Designing a minibinder against the putative transcriptional regulator ycf27

The binder covers a surface of ycf27, from Micromonosporaceae, where a helix bearing both acidic and hydrophobic side chains runs beside a proline-containing loop and an acidic pocket. All structures and binding effects described here come from computer prediction, and none from experiment.

Target sequence: MNENLILIADDDADVRDLLSVSLEAAGFRAVGAKDGHTAARILTVAKPIGMITDVRMPAMNGMELCQLARSTPSVRDMAILMVSGNSHAYDVDAGMISGADGYLAKPLTPKDLVAELQNLISRRHPAA

Starting binder sequence: MSKYEKAAEILRFFIENPEALNNLDALKRLVEILERMLKKGKFEYMMGVKIKKGIKAAKEIIEKLEKNQ

Here is the predicted structure of the unmutated complex.
Amino acid sequence: MNENLILIADDDADVRDLLSVSLEAAGFRAVGAKDGHTAARILTVAKPIGMITDVRMPAMNGMELCQLARSTPSVRDMAILMVSGNSHAYDVDAGMISGADGYLAKPLTPKDLVAELQNLISRRHPAA
Amino acid sequence: MSKYEKAAEILRFFIENPEALNNLDALKRLVEILERMLKKGKFEYMMGVKIKKGIKAAKEIIEKLEKNQ
Repeated sequence: MNENLILIADDDADVRDLLSVSLEAAGFRAVGAKDGHTAARILTVAKPIGMITDVRMPAMNGMELCQLARSTPSVRDMAILMVSGNSHAYDVDAGMISGADGYLAKPLTPKDLVAELQNLISRRHPAA
Repeated sequence: MSKYEKAAEILRFFIENPEALNNLDALKRLVEILERMLKKGKFEYMMGVKIKKGIKAAKEIIEKLEKNQ
């Protein structure tokens, strides 16, 4: 695994850029994917330690991406945080069933996203 | 209504709290992102006013950090 690499899977370029600024300020490296197919390829090649994924994306949605990661031995222990601007409780349950470790909905602050991602990484990789 | 709700929430946070980035390089990148978003021009007039204020605030923080080097 790449210990400081975070994948941002979201079809909105502004979201990818704004989150990349936040992650890089926290000491991570960030790589963006505009759709699920691109994200899936990056997962298998770069083996990031964590992923922030939107629920809805073209080609492969965030739930399918979570399922793929959990079925891929090299990244099955990757920390996965799902995010949405309009999610309801039903989307949270579906995300967690698909393999996400956490889920954040409105309000979406970069500080909370980074803190939750760091917490999820610590749970996945305690006392290395 | 809004076609950029998630981006708008994240954007609003940085516009209101640019000091949350306590890193010179991160602040400079934020200004570049905000200036690019302003050039896109597909948001409400008042959001454009807020982005301009956010750029100004971020530039003031950059100036302070460079002065303290």

Mutations are always in the 69-residue binder. Each variant is built on and compared with the baseline, the best design so far.

1. Q: Binder I33, in helix 2, rests against target D17 and L18. What does I33T do? A: The modelled interaction gets weaker, and no reliable pose emerges. Threonine is smaller and more polar, so it probably covers target L18 less well.

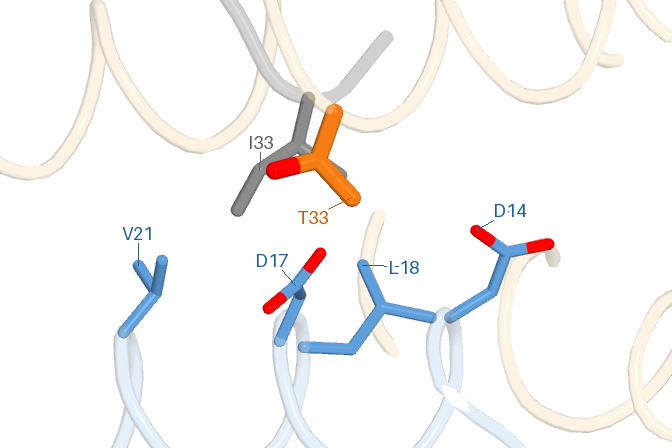
I33T near target D17, L18 and V21, with the old side chain gray, the new one orange and target residues blue. In every panel, a dashed line is a polar contact in that particular model; the description keeps to bonds found in a majority of the models.

2. Q: Binder F13, in helix 1, lies across target T109, P110 and K111. How does F13P fare? A: It is predicted to be very damaging, leaving the binder's placement uncertain. Proline removes the aromatic face and likely disrupts the helix.

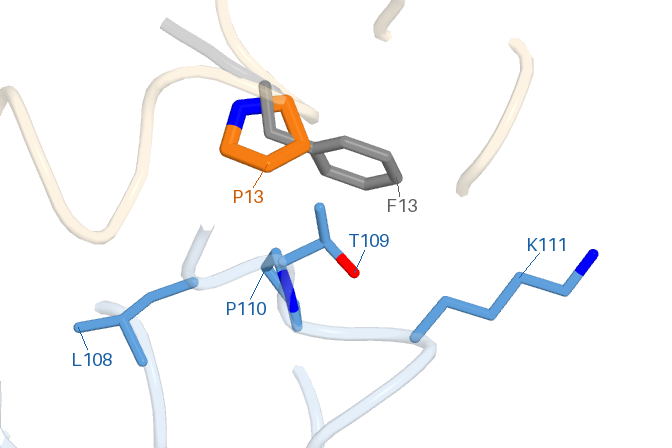
F13P overlaid on the baseline pose, near target T109, P110 and K111.

3. Q: Binder E9, in helix 1, touches target K106 and hydrogen-bonds to the backbone of target L108. What follows from E9K? A: Predicted binding is severely impaired, with no dependable pose. Lysine cannot accept a hydrogen bond through its charged amine and may repel target K106.

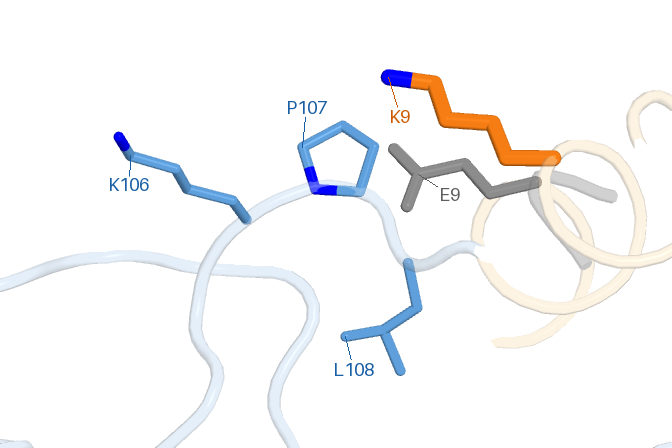
E9K near target K106, P107 and L108.

4. Q: Binder L21, in a loop, contacts target V21. What about L21Y? A: The mutation is computed to be strongly unfavorable, and the pose is unresolved. The ring may be too bulky here.

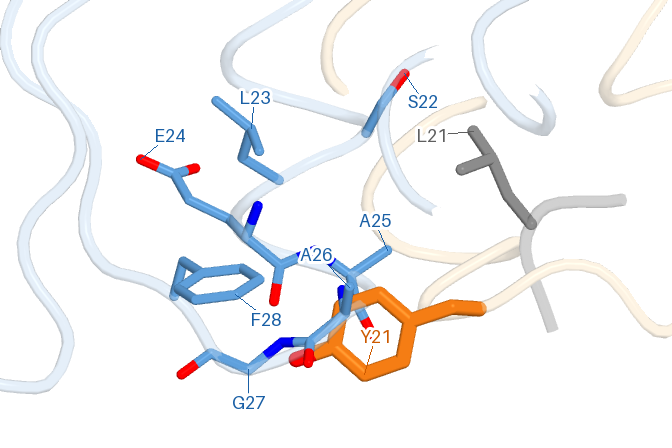
L21Y overlaid on the baseline pose, near target S22, E24 and A25.

5. Q: Binder F13 covers target T109 to K111, L21 meets target V21, N23 grazes target A25, and K40 forms a salt bridge with target D14. What do F13L, L21I, N23I and K40R do together? A: The modelled interaction gets much weaker, without a trustworthy pose. Losing the aromatic ring could matter, but the mutations cannot be judged separately.

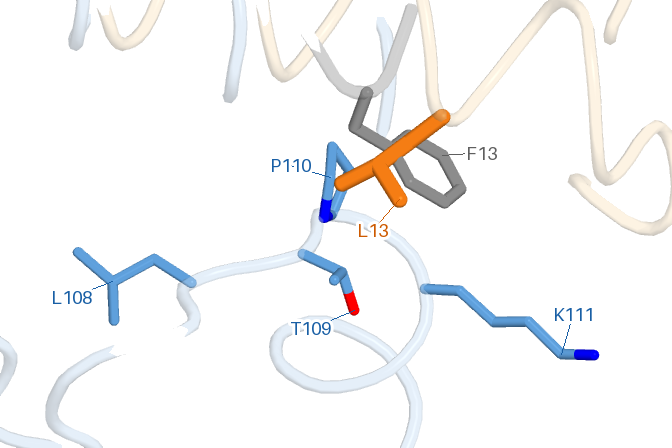
F13L overlaid on the baseline pose, near target T109, P110 and K111.

6. Q: Binder R29, in helix 2, leans on target V21 and forms a salt bridge with target E24. What is the effect of R29E? A: It is predicted to impair binding, and no clear pose remains. Reversing the charge presumably turns attraction to target E24 into repulsion.

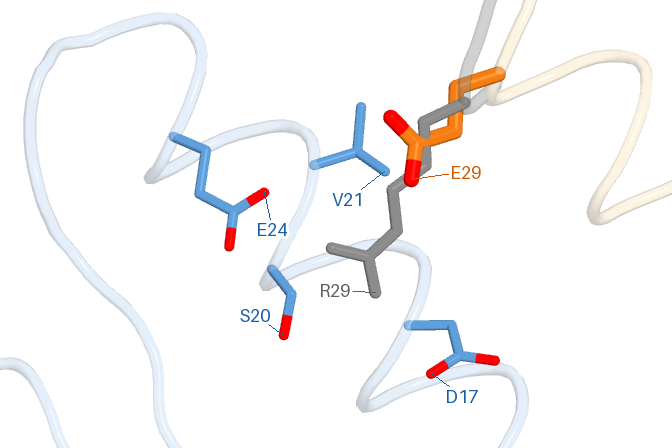
R29E near target S20, V21 and E24.

7. Q: Binder L21 still sits against target V21. How does L21F compare? A: It is predicted to be highly damaging, again with uncertain placement. Phenylalanine lacks tyrosine's hydroxyl, so ring size or shape is the likelier problem in both variants.

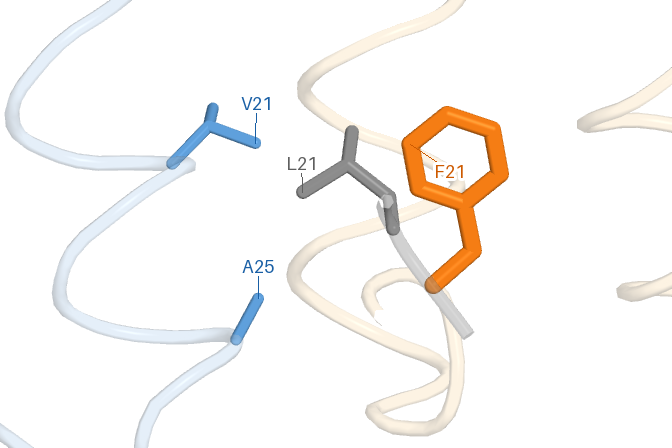
L21F near target V21 and A25.

8. Q: Binder F14, in helix 1, contacts target L18 and P110. What happens with F14H? A: The modelled interaction gets much stronger, and this variant becomes the baseline. Histidine keeps those contacts and adds hydrogen bonds to target S22 and the backbone of target L18, while binder N23 settles against target A25. A compact polar ring seems to suit this partly polar site.

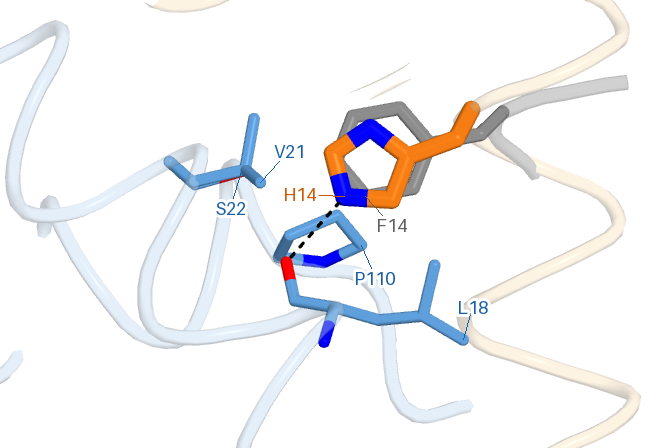
F14H near target L18, S22 and P110.

9. Q: Binder I10, in helix 1, nestles among target L18, L19 and P110. What does I10F do? A: It is computed to be very unfavorable, yielding no reliable pose. The larger ring may be hard to accommodate with the rest of this binder unchanged.

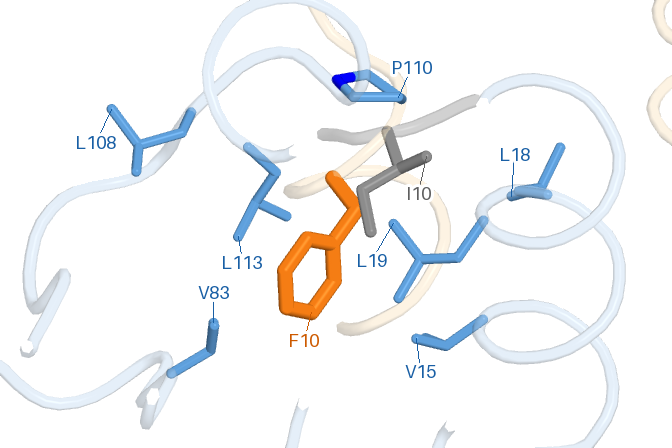
I10F near target L18, L19, L108 and P110.

10. Q: Binder S2 brushes target N86, A7 skims the target around D14 and V15, F13 covers target T109 to K111, and M37 contacts target D14 and L18. How do S2L, A7V, F13Y and M37N fare? A: The combination is predicted to impair binding greatly. Binder L2 remains peripheral, V7 meets target D14 and V15, Y13 keeps the old ring's contacts, and N37 hydrogen-bonds to target D14. However, binder H14 loses its hold on target L18, which may outweigh the gains. No single mutation can be blamed.

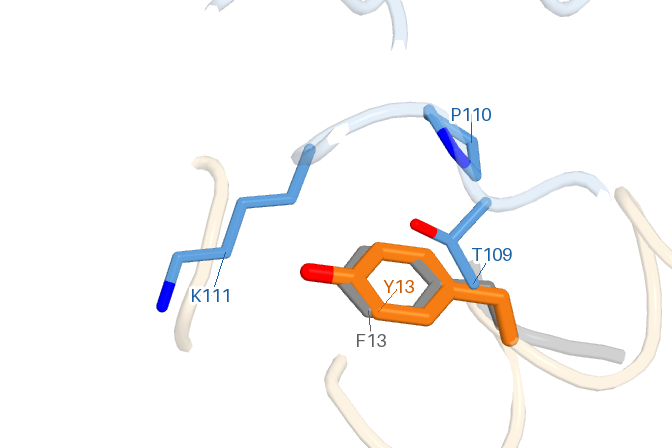
F13Y near target T109, P110 and K111.

11. Q: Binder F13 covers target T109 to K111, H14 bonds to target L18 and S22, L21 meets target V21, and K40 now only grazes target D14. What comes of F13W, H14Y, L21P and K40E? A: The set is predicted to be tolerated, with little net change, and is not kept. Binder W13 retains the loop contacts, Y14 keeps only target P110, and P21 and E40 make little or no contact. The pose shifts, and new salt bridges from binder K3 to target D12 and D14 may offset those lost from binder E5 to target K106 and binder K6 to target D10.

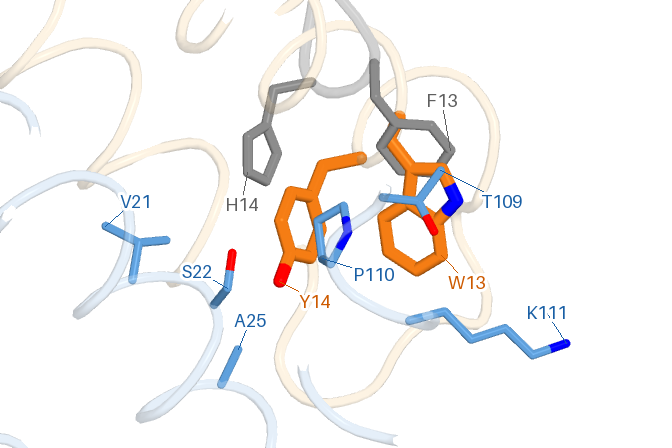
H14Y and F13W near target S22, P110 and K111, with the old binder overlaid on the new pose.

12. Q: Binder I10 and H14 both touch target L18 and P110, while R12 and I61 make no lasting target contact. What do I10F, R12K, H14Y and I61L do? A: The modelled interaction gets far weaker. Binder F10 additionally reaches target L108 and L113, and K12 and L61 stay uninvolved. Binder Y14 loses the backbone bond to target L18, and contacts with target V15 and A25 disappear. The enlarged side chains may jointly unsettle the fit.

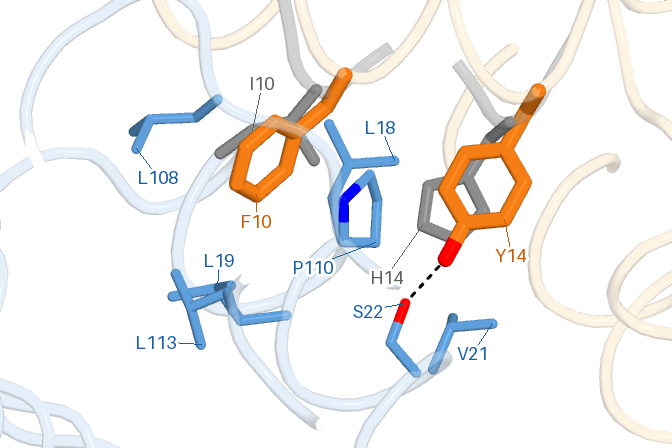
I10F and H14Y near target L18, S22, P110 and L113.

13. Q: Binder K6, in helix 1, forms salt bridges with target D10 and D54 and touches target V15 and L108. What follows from K6I? A: It is predicted to be severely damaging. The pose shifts, leaving binder I6 against target L18. Binder K3 picks up target D12 and D14, but binder E5 and E9 lose their polar links. The lysine's charge probably anchors the binder in the acidic pocket.

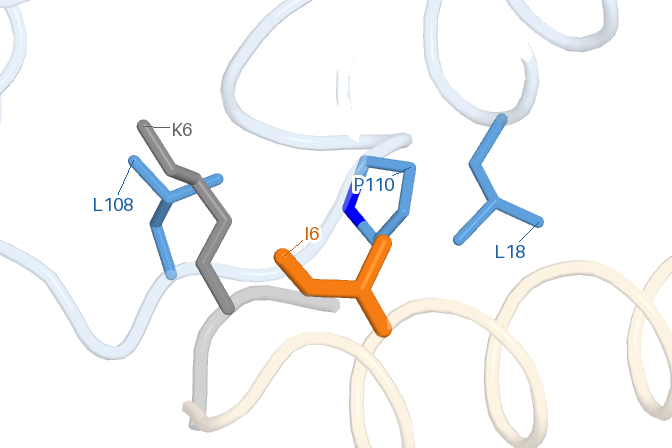
K6I near target L18, L108 and P110, with the old binder overlaid on the new pose.

14. Q: Binder H14 contacts target L18 and P110 and hydrogen-bonds to target S22 and the L18 backbone. What does H14Y do alone? A: It is computed to be strongly unfavorable. Tyrosine keeps target S22 and P110 but loses L18, and contacts with target K111, V21 and A25 vanish elsewhere. The longer side chain seems to fit this pose poorly, though variant 11 tolerates it in a shifted one.

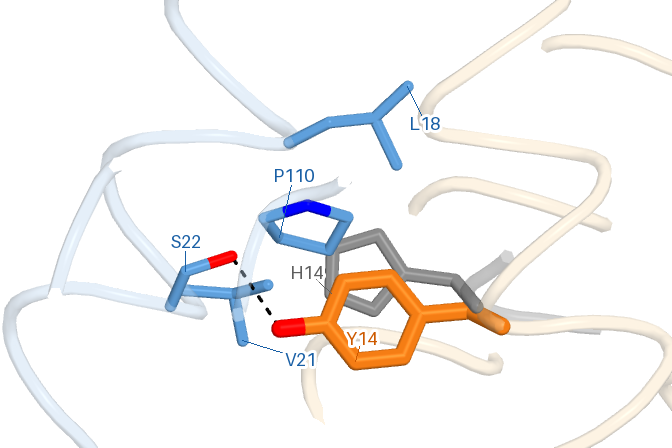
H14Y near target L18, S22 and P110.

15. Q: Binder I33 still contacts target D17 and L18. What about I33V? A: The mutation is predicted to impair binding. Valine touches the same residues, although binder N23 loses target A25. Together with I33T, this suggests that side-chain size matters here.

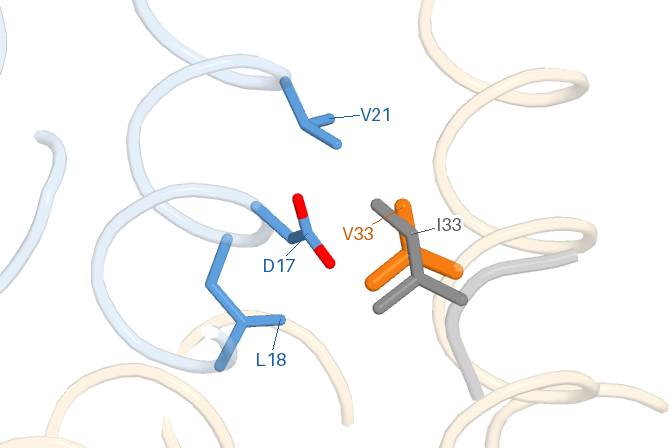
I33V near target D17, L18 and V21.

16. Q: Binder I10 lies against target L18, L19 and P110. How does I10T fare? A: The modelled interaction gets much weaker, and the pose becomes unreliable. A small polar residue likely leaves this hydrophobic hollow underfilled.

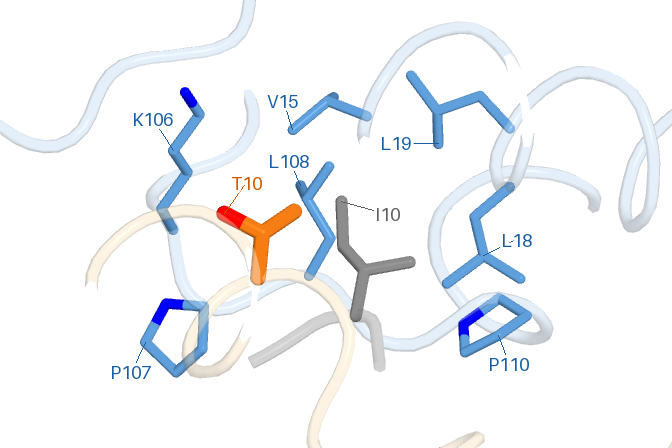
I10T near target L18, L19 and P110.

17. Q: Binder F13 spans target T109, P110 and K111. What is the effect of F13I? A: It is predicted to be very damaging, with no settled pose. Only aromatic residues at this position have held a pose, suggesting that a flat ring suits target P110.

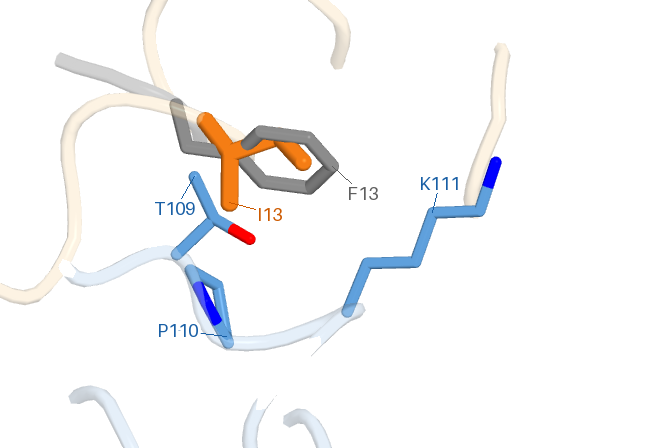
F13I overlaid on the baseline pose, near target T109, P110 and K111.

18. Q: Binder M1 makes no lasting contact, E5 pairs with target K106, I10 meets target L18, L19 and P110, and R29 engages target S20, V21 and E24. What do M1P, E5R, I10F and R29K do? A: Together they are predicted to improve binding, giving a new baseline. Binder F10 extends to target V15, L108, T109 and L113, and K29 preserves arginine's interactions. Binder P1 and R5 make no steady contact, and H14 loses its bond to target S22. Fuller hydrophobic packing may help, but I10F alone is computed to be very unfavorable, and the contacts do not explain the difference.

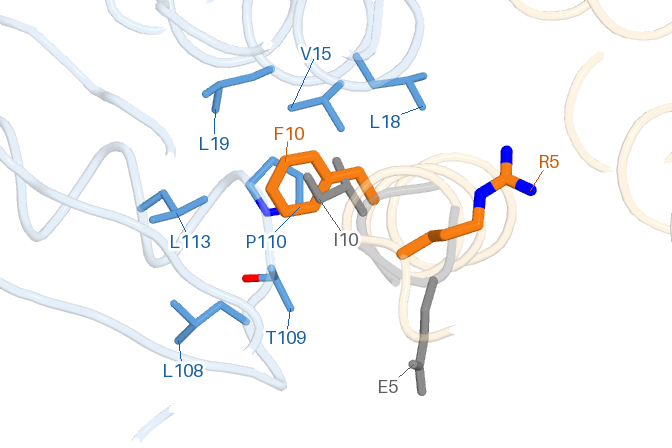
I10F and E5R near target V15, L18, L108, P110 and L113.

Variant 18 is the best overall, carrying M1P, E5R, I10F, F14H and R29K. Its modelled interaction is much stronger than the starting design's, and its interface is predicted with confidence.

Final binder sequence: PSKYRKAAEFLRFHIENPEALNNLDALKKLVEILERMLKKGKFEYMMGVKIKKGIKAAKEIIEKLEKNQ

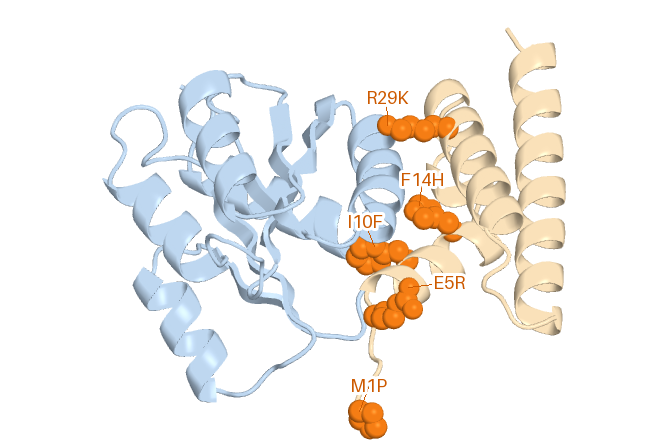
The final complex, with the target pale blue, the binder pale orange and side chains differing from the start as orange spheres.

For this target, the predictions favor an interface built around binder helix 1. Position 6 calls for lysine facing target D10 and D54. Position 10 needs a substantial hydrophobic side chain among target L18, L19 and P110, with phenylalanine favored only alongside the other mutations of variant 18. Position 13 prefers an aromatic ring over target P110, and position 14 a histidine bonded to the backbone of target L18. Further along the binder, the predictions favor leucine at 21 against target V21, a positive charge at 29 for target E24, and isoleucine at 33 beside target D17. They argue against lysine at 9, negative charge at 29, smaller residues at 10 or 33, aromatic rings at 21, and removing the charge at 6 or the ring at 13.